Interviewer: The target is a rod shape-determining protein from Bacteroidota: MIRLFKKVQIHVKFYRNEIEVTRVDTNRCIKRSTNHLFSTDRLVIADFHNAEYHLTSLIKELMEGKSMVINKLIMIMQQMIEYPDGLSETEKRALRDLAEHAGAVEVYVLDHSKEINNQNLQDLINKN

The starting binder is a nanobody, numbered sequentially along its chain: QVQLVETGGGLVQAGGSLRLSCAASGSTSRIAISGWFRQAPGKEREFVATIKRFVGDTYYADSVKGRFTISRDNGKNMVYLQMHSLKPEDTAIYYCAALLVVYGGRDEPYFYWGQGTQVTVSS

Here is the predicted structure of the unmutated complex.
């Protein structure tokens, strides 16, 4: 039944008014700032609509081309700005909601402290 | 938890049209993909169409491409299946389905199903 779906893992890094998206299976990567600001000095995701717009357009570009199957997006949402106390629950919720609005069916949320490479990314997804 | 309720099924002559509706209630904010599946008597349930909730991407089974259109109204938590050029082979119980997003540690998202609505296409 779900054989019509293909899992695609996307690592999303959030910087101030800049998003980097990486498709894990191909290593294709797009890193781009936006003039439609979504960050402030205090919050990386302060304007949800502007963040959603920017993220969604990057995902569309990253996934370019038509597919004969439905891609199940597994999105690893990582906020890269260093905060001493990590992410608040409100900040985590914003990242989860952004992933859902960009088409994710499975979401992981990370703060800046987690160093991600291909090996430990698979460990994160498989163990959880 | 989501609850899905289908309406719009019925009896129609071959070549006719029907529009199915699916109303979602409950934890609808977690729905990532909505879709339609169908099951004829004595056969396995088969995929018909899906739509991603927010981005709106659609996918169709080959047997219905060009004849069926899936759409959604997120504000009303509704998903529709517009069926044209119906054939006797389309006779089945049509189920609305919703795939909810999962957060970390889960292997697969969970499908929720409606009770189904009968579509009968007579020759």

How does it sit?

Designer: Every structure and binding effect here is computed, not measured. CDR3 pairs backbone to backbone with target V105 and V107, at a strand's edge. CDR2 touches target I70 and a helix carrying E100, H101 and A102, while CDR1 rests on target V105. Each step is compared with the reference, the best design so far.

Interviewer: The first replacement is Y59K, in CDR2, where the tyrosine lies against target I70. What happens?

Designer: Predicted affinity decreases. Lysine reaches target V69 and I70, but a flexible, charged chain probably covers these hydrophobic residues less well than a ring.

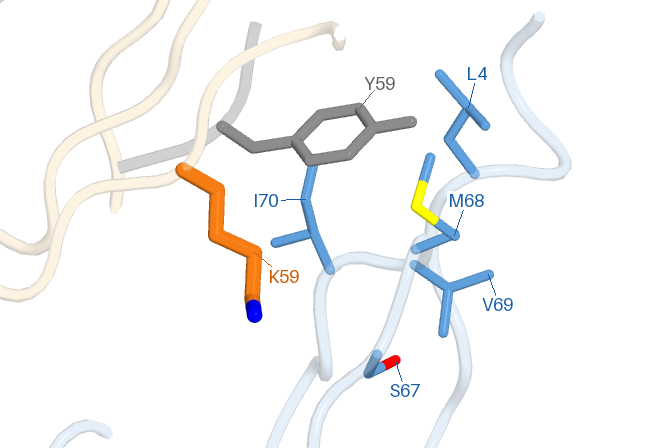
Y59K near target V69 and I70, with the old side chain gray, the new one orange and target residues blue. Here and below, any dashes link polar atoms that lie close in one sampled model; the discussion ignores those that don't recur across predictions.

Interviewer: And F54I? That CDR2 phenylalanine rests on target E100 and H101.

Designer: It underperforms badly in silico, and no reliable pose emerges. The flat ring may fit the helix surface in a way that branched isoleucine cannot.

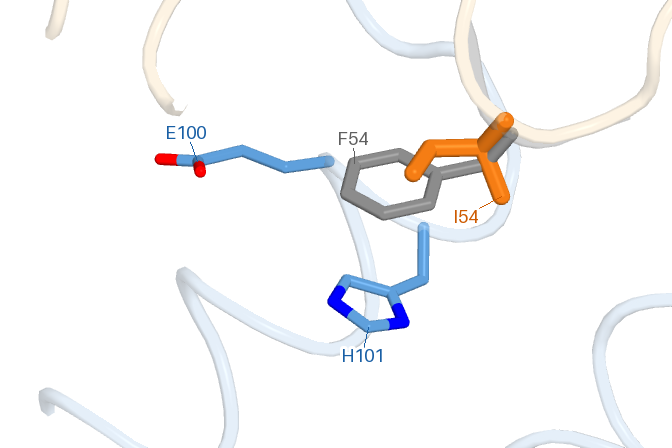
F54I with target E100 and H101.

Interviewer: T50I changes a CDR2 threonine that touches target I70.

Designer: Predicted affinity increases, so this becomes the reference. Isoleucine keeps I70 and adds target F5, though binder A32 loses target V105. Exchanging a hydroxyl for hydrocarbon likely suits this greasy patch.

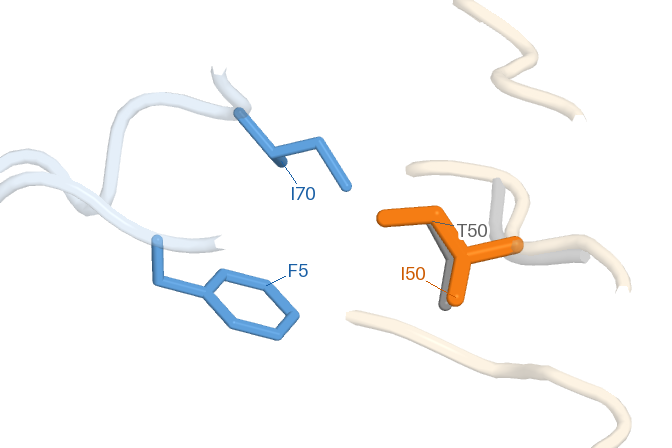
T50I with target F5 and I70.

Interviewer: What about V55F, where the CDR2 valine sits on target A102?

Designer: Predicted affinity decreases sharply. The ring leaves A102 for target T56 and K60, suggesting that it is too large for the valine's spot.

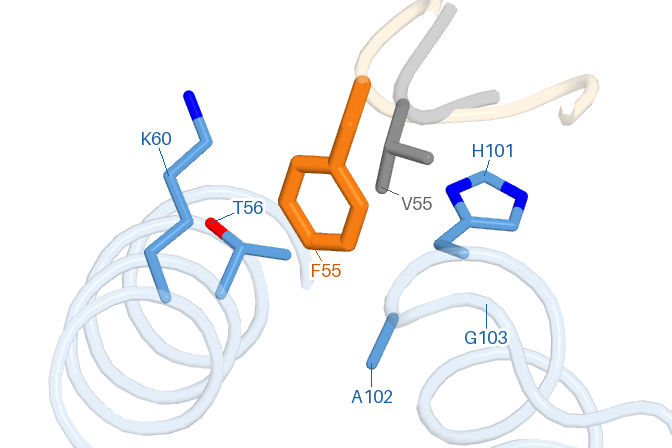
V55F with target T56, K60 and A102.

Interviewer: Next come V102R and D107G in CDR3. The valine bonds through its backbone to target V105 and V107 and touches E106; the aspartate has no steady contact.

Designer: The pair outperforms the reference in silico, and both are carried forward. Arginine keeps those contacts and adds a salt bridge to target E106, while glycine makes no lasting contact. The bridge plausibly helps, but this step cannot divide the credit.

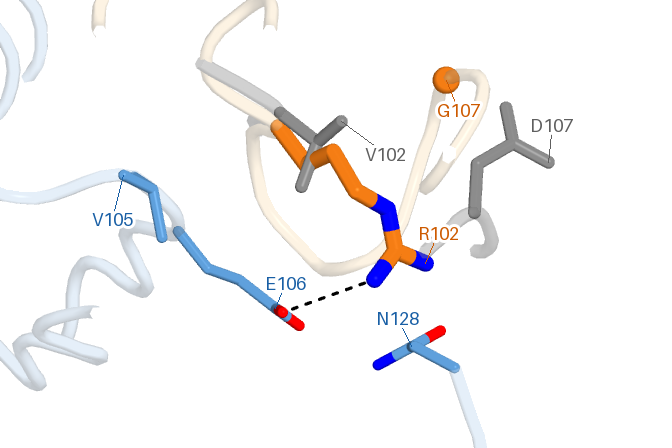
V102R and D107G, with target V105, E106 and N128.

Interviewer: Y59G comes with G105A. The tyrosine covers target I70, and the CDR3 glycine grazes target E106, Y108 and N128.

Designer: Together they bring a large decrease in predicted affinity. The new glycine only brushes target V69, and the alanine only N128. Binder K52 gains a hydrogen bond to target M68's backbone, but binder F47 and F111 lose target I70 and F5. Lost hydrophobic cover could explain it, though either replacement may contribute.

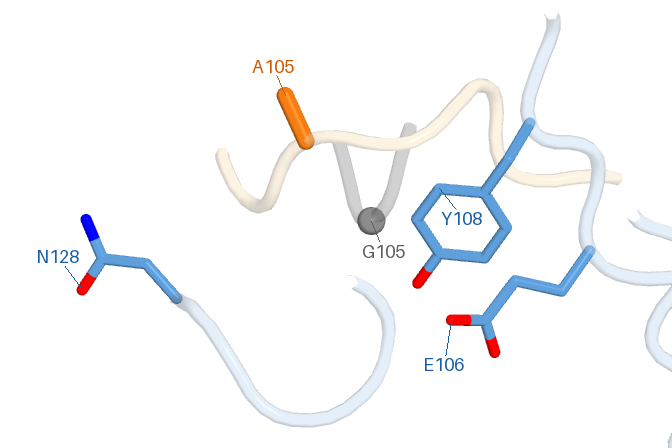
G105A with target E106, Y108 and N128.

Interviewer: How about S29G with Y59E? The CDR1 serine skims target E100, and the tyrosine again starts on I70.

Designer: This variant falls far below the reference in silico. Glycine still skims E100, glutamate hardly reaches target S67, V69 and I70, and binder F47 loses I70. I suspect the missing ring, as with Y59K, but S29G is not tested alone.

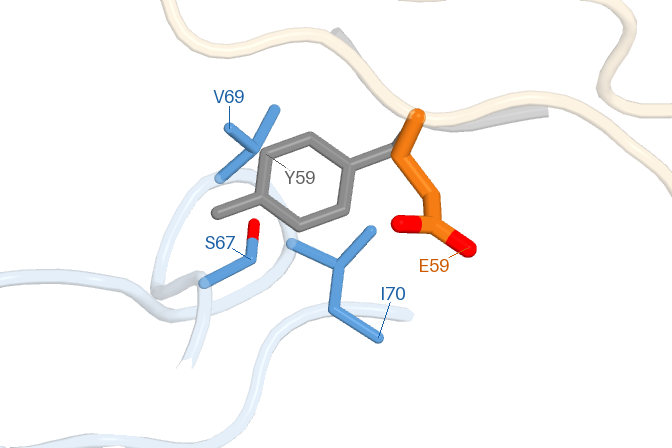
Y59E with target S67, V69 and I70.

Interviewer: L100Y alters a CDR3 leucine that only just meets target V105.

Designer: Predicted affinity decreases steeply, and the model cannot place the binder with confidence. So faint a contact doesn't explain that; the leucine may support the loop's shape.

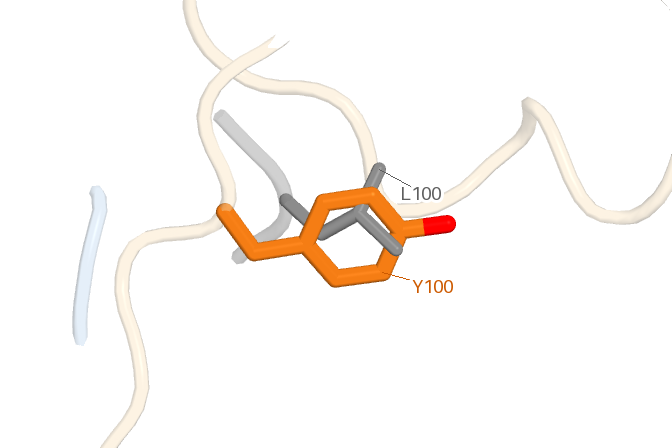
L100Y laid onto the earlier design's pose, with no target residue close enough to draw.

Interviewer: And G104Q? This CDR3 glycine makes backbone hydrogen bonds with target V107 and N128.

Designer: It outperforms the reference in silico and takes its place. Glutamine gives up N128 but keeps the V107 pairing, lies against target Y108 and hydrogen-bonds to target V109's backbone. Binder L99 also gains target K72. A long polar side chain seems to extend the contact along the strand.

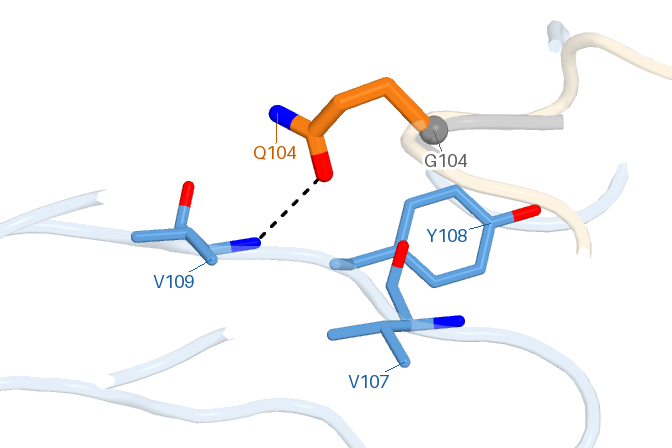
G104Q with target V107, Y108 and V109.

Interviewer: R102G removes the arginine side chain that packs and forms a salt bridge with target E106.

Designer: Predicted affinity decreases. The backbone pairing survives, but both E106 contacts go, and binder L99 loses target K72. Binder R30 gains a salt bridge to target E100 and binder Q104 packs against target V109, without making up the loss. The arginine appears to contribute, at least compared with glycine.

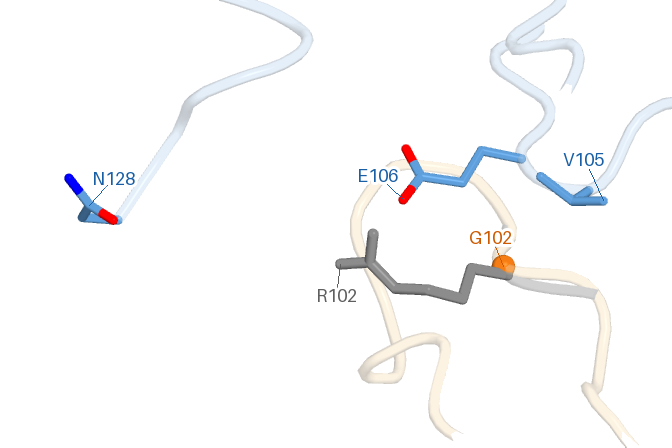
R102G with target V105, E106 and N128.

Interviewer: Take L99D with Y103N, both in CDR3. The leucine touches target K72 and V105. The tyrosine lies on target R96, E100 and V107, and hydrogen-bonds to E100.

Designer: They underperform by a wide margin in silico. Aspartate forms a salt bridge with K72 but loses V105, and asparagine retains only R96. Binder I33 gains K72, while binder R102 sits near the like-charged target K7. The new bridge probably cannot repay the lost packing, though the replacements' separate effects are unknown.

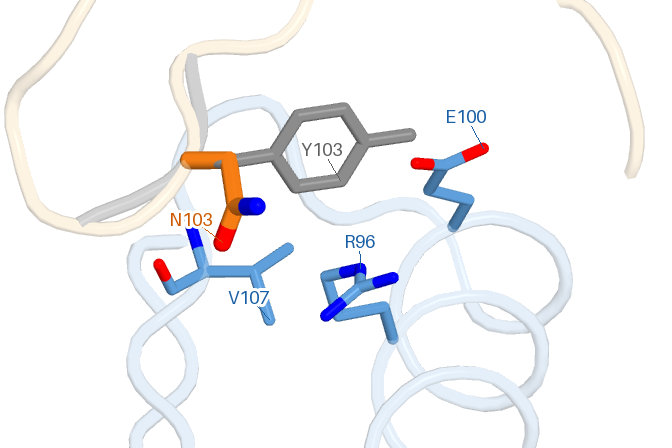
Y103N with target R96, E100 and V107.

Interviewer: What does I50W do, where the isoleucine now rests on target I70?

Designer: It causes a large decrease in predicted affinity. Tryptophan touches target F5 and I70, and binder Y59 gains target M68, so the contacts alone don't account for it. Perhaps the site accepts isoleucine but is crowded by a double ring.

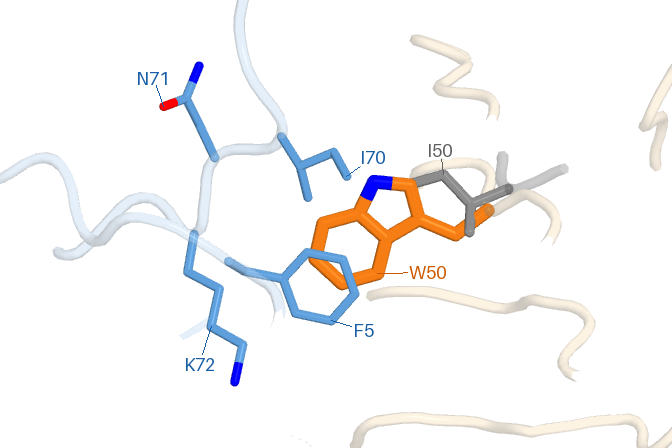
I50W with target F5, I70, N71 and K72.

Interviewer: Now F54L with V101P. The phenylalanine covers target E100 and H101, and the CDR3 valine touches target E100 and V105.

Designer: The combination underperforms heavily in silico. Leucine holds only H101, while proline keeps the valine's partners. Binder I33, Q104 and F111 gain packing, but binder A32, K52 and L99 lose their contacts with target V105, N71 and K72, respectively. Losing the ring may matter, as with F54I, or proline may strain the loop.

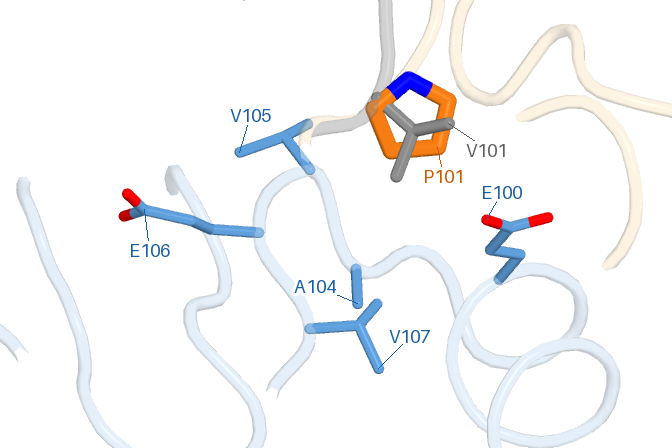
V101P with target E100 and V105.

Interviewer: A32I enlarges a CDR1 alanine lying on target V105.

Designer: Predicted affinity is essentially unchanged, and the reference stays. Isoleucine adds target E100 while binder L99 loses target K72, which may be an even trade.

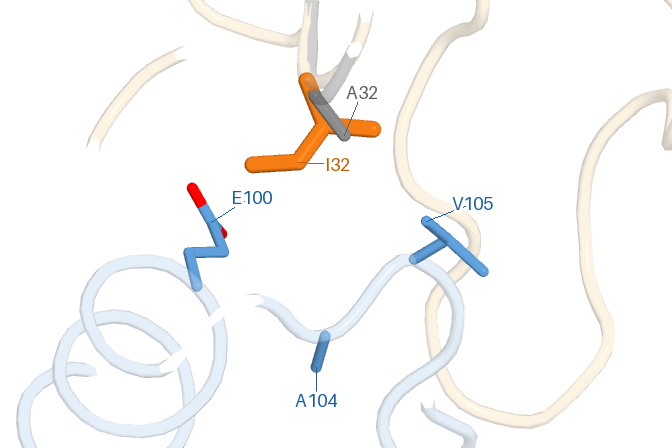
A32I with target E100, A104 and V105.

Interviewer: And V55H with R102Y? The valine sits on target A102, and the arginine pairs with the target strand and bridges to E106.

Designer: Predicted affinity decreases greatly. Histidine leaves A102, touching target T56 and hydrogen-bonding to target H101's backbone. Tyrosine keeps the strand pairing and packs against target E106 and N128, but makes no salt bridge. Both changes echo earlier losses, so either could be responsible.

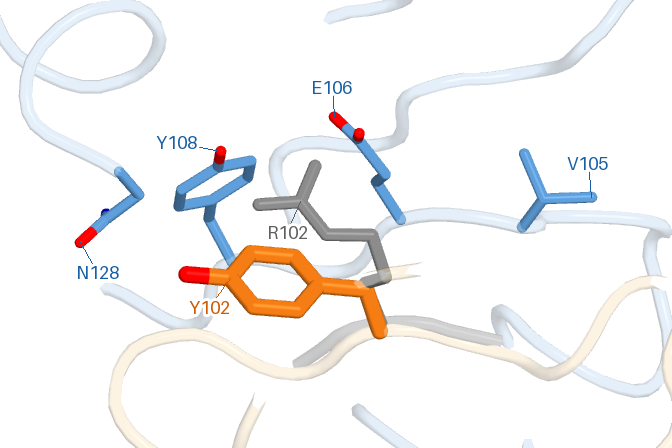
R102Y with target V105, E106, Y108 and N128.

Interviewer: L100V shortens the CDR3 leucine that grazes target V105.

Designer: It underperforms severely in silico. Valine still grazes V105, and binder F111 and W113 gain target I2 and M1, so the contacts offer no explanation. With both larger and smaller replacements losing, leucine's shape may matter within the binder.

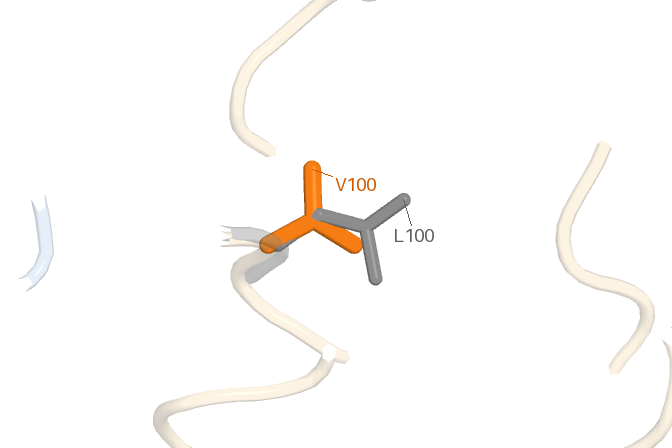
L100V, with no target residue close enough to draw.

Interviewer: Which design comes out best?

Designer: The one carrying T50I, V102R, D107G and G104Q. It far outperforms the start in silico, with a confidently predicted interface. Its sequence is: QVQLVETGGGLVQAGGSLRLSCAASGSTSRIAISGWFRQAPGKEREFVAIIKRFVGDTYYADSVKGRFTISRDNGKNMVYLQMHSLKPEDTAIYYCAALLVRYQGRGEPYFYWGQGTQVTVSS

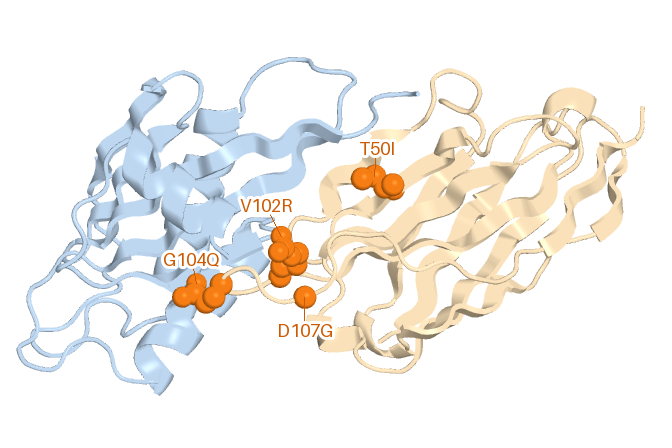
The final complex, with the target pale blue, the binder pale orange and side chains that differ from the start as orange spheres.

Interviewer: So what does this target want from a binder?

Designer: The predictions favor CDR3 backbone pairing along the target strand, with arginine at binder 102 facing target E106 and glutamine at 104 reaching target Y108 and V109. Around target I70, they favor a medium-sized hydrophobic residue at binder 50 and tyrosine at 59. Against the helix, they favor phenylalanine at binder 54 and compact valine at 55. Leucine at binder 100 is preferred despite its faint contact, and L99 and Y103 look worth keeping, though they are only changed together.

They disfavor bulky rings at binder 50, 55 and 100, removing the rings at 54 and 59, and giving up hydrophobic packing for charge.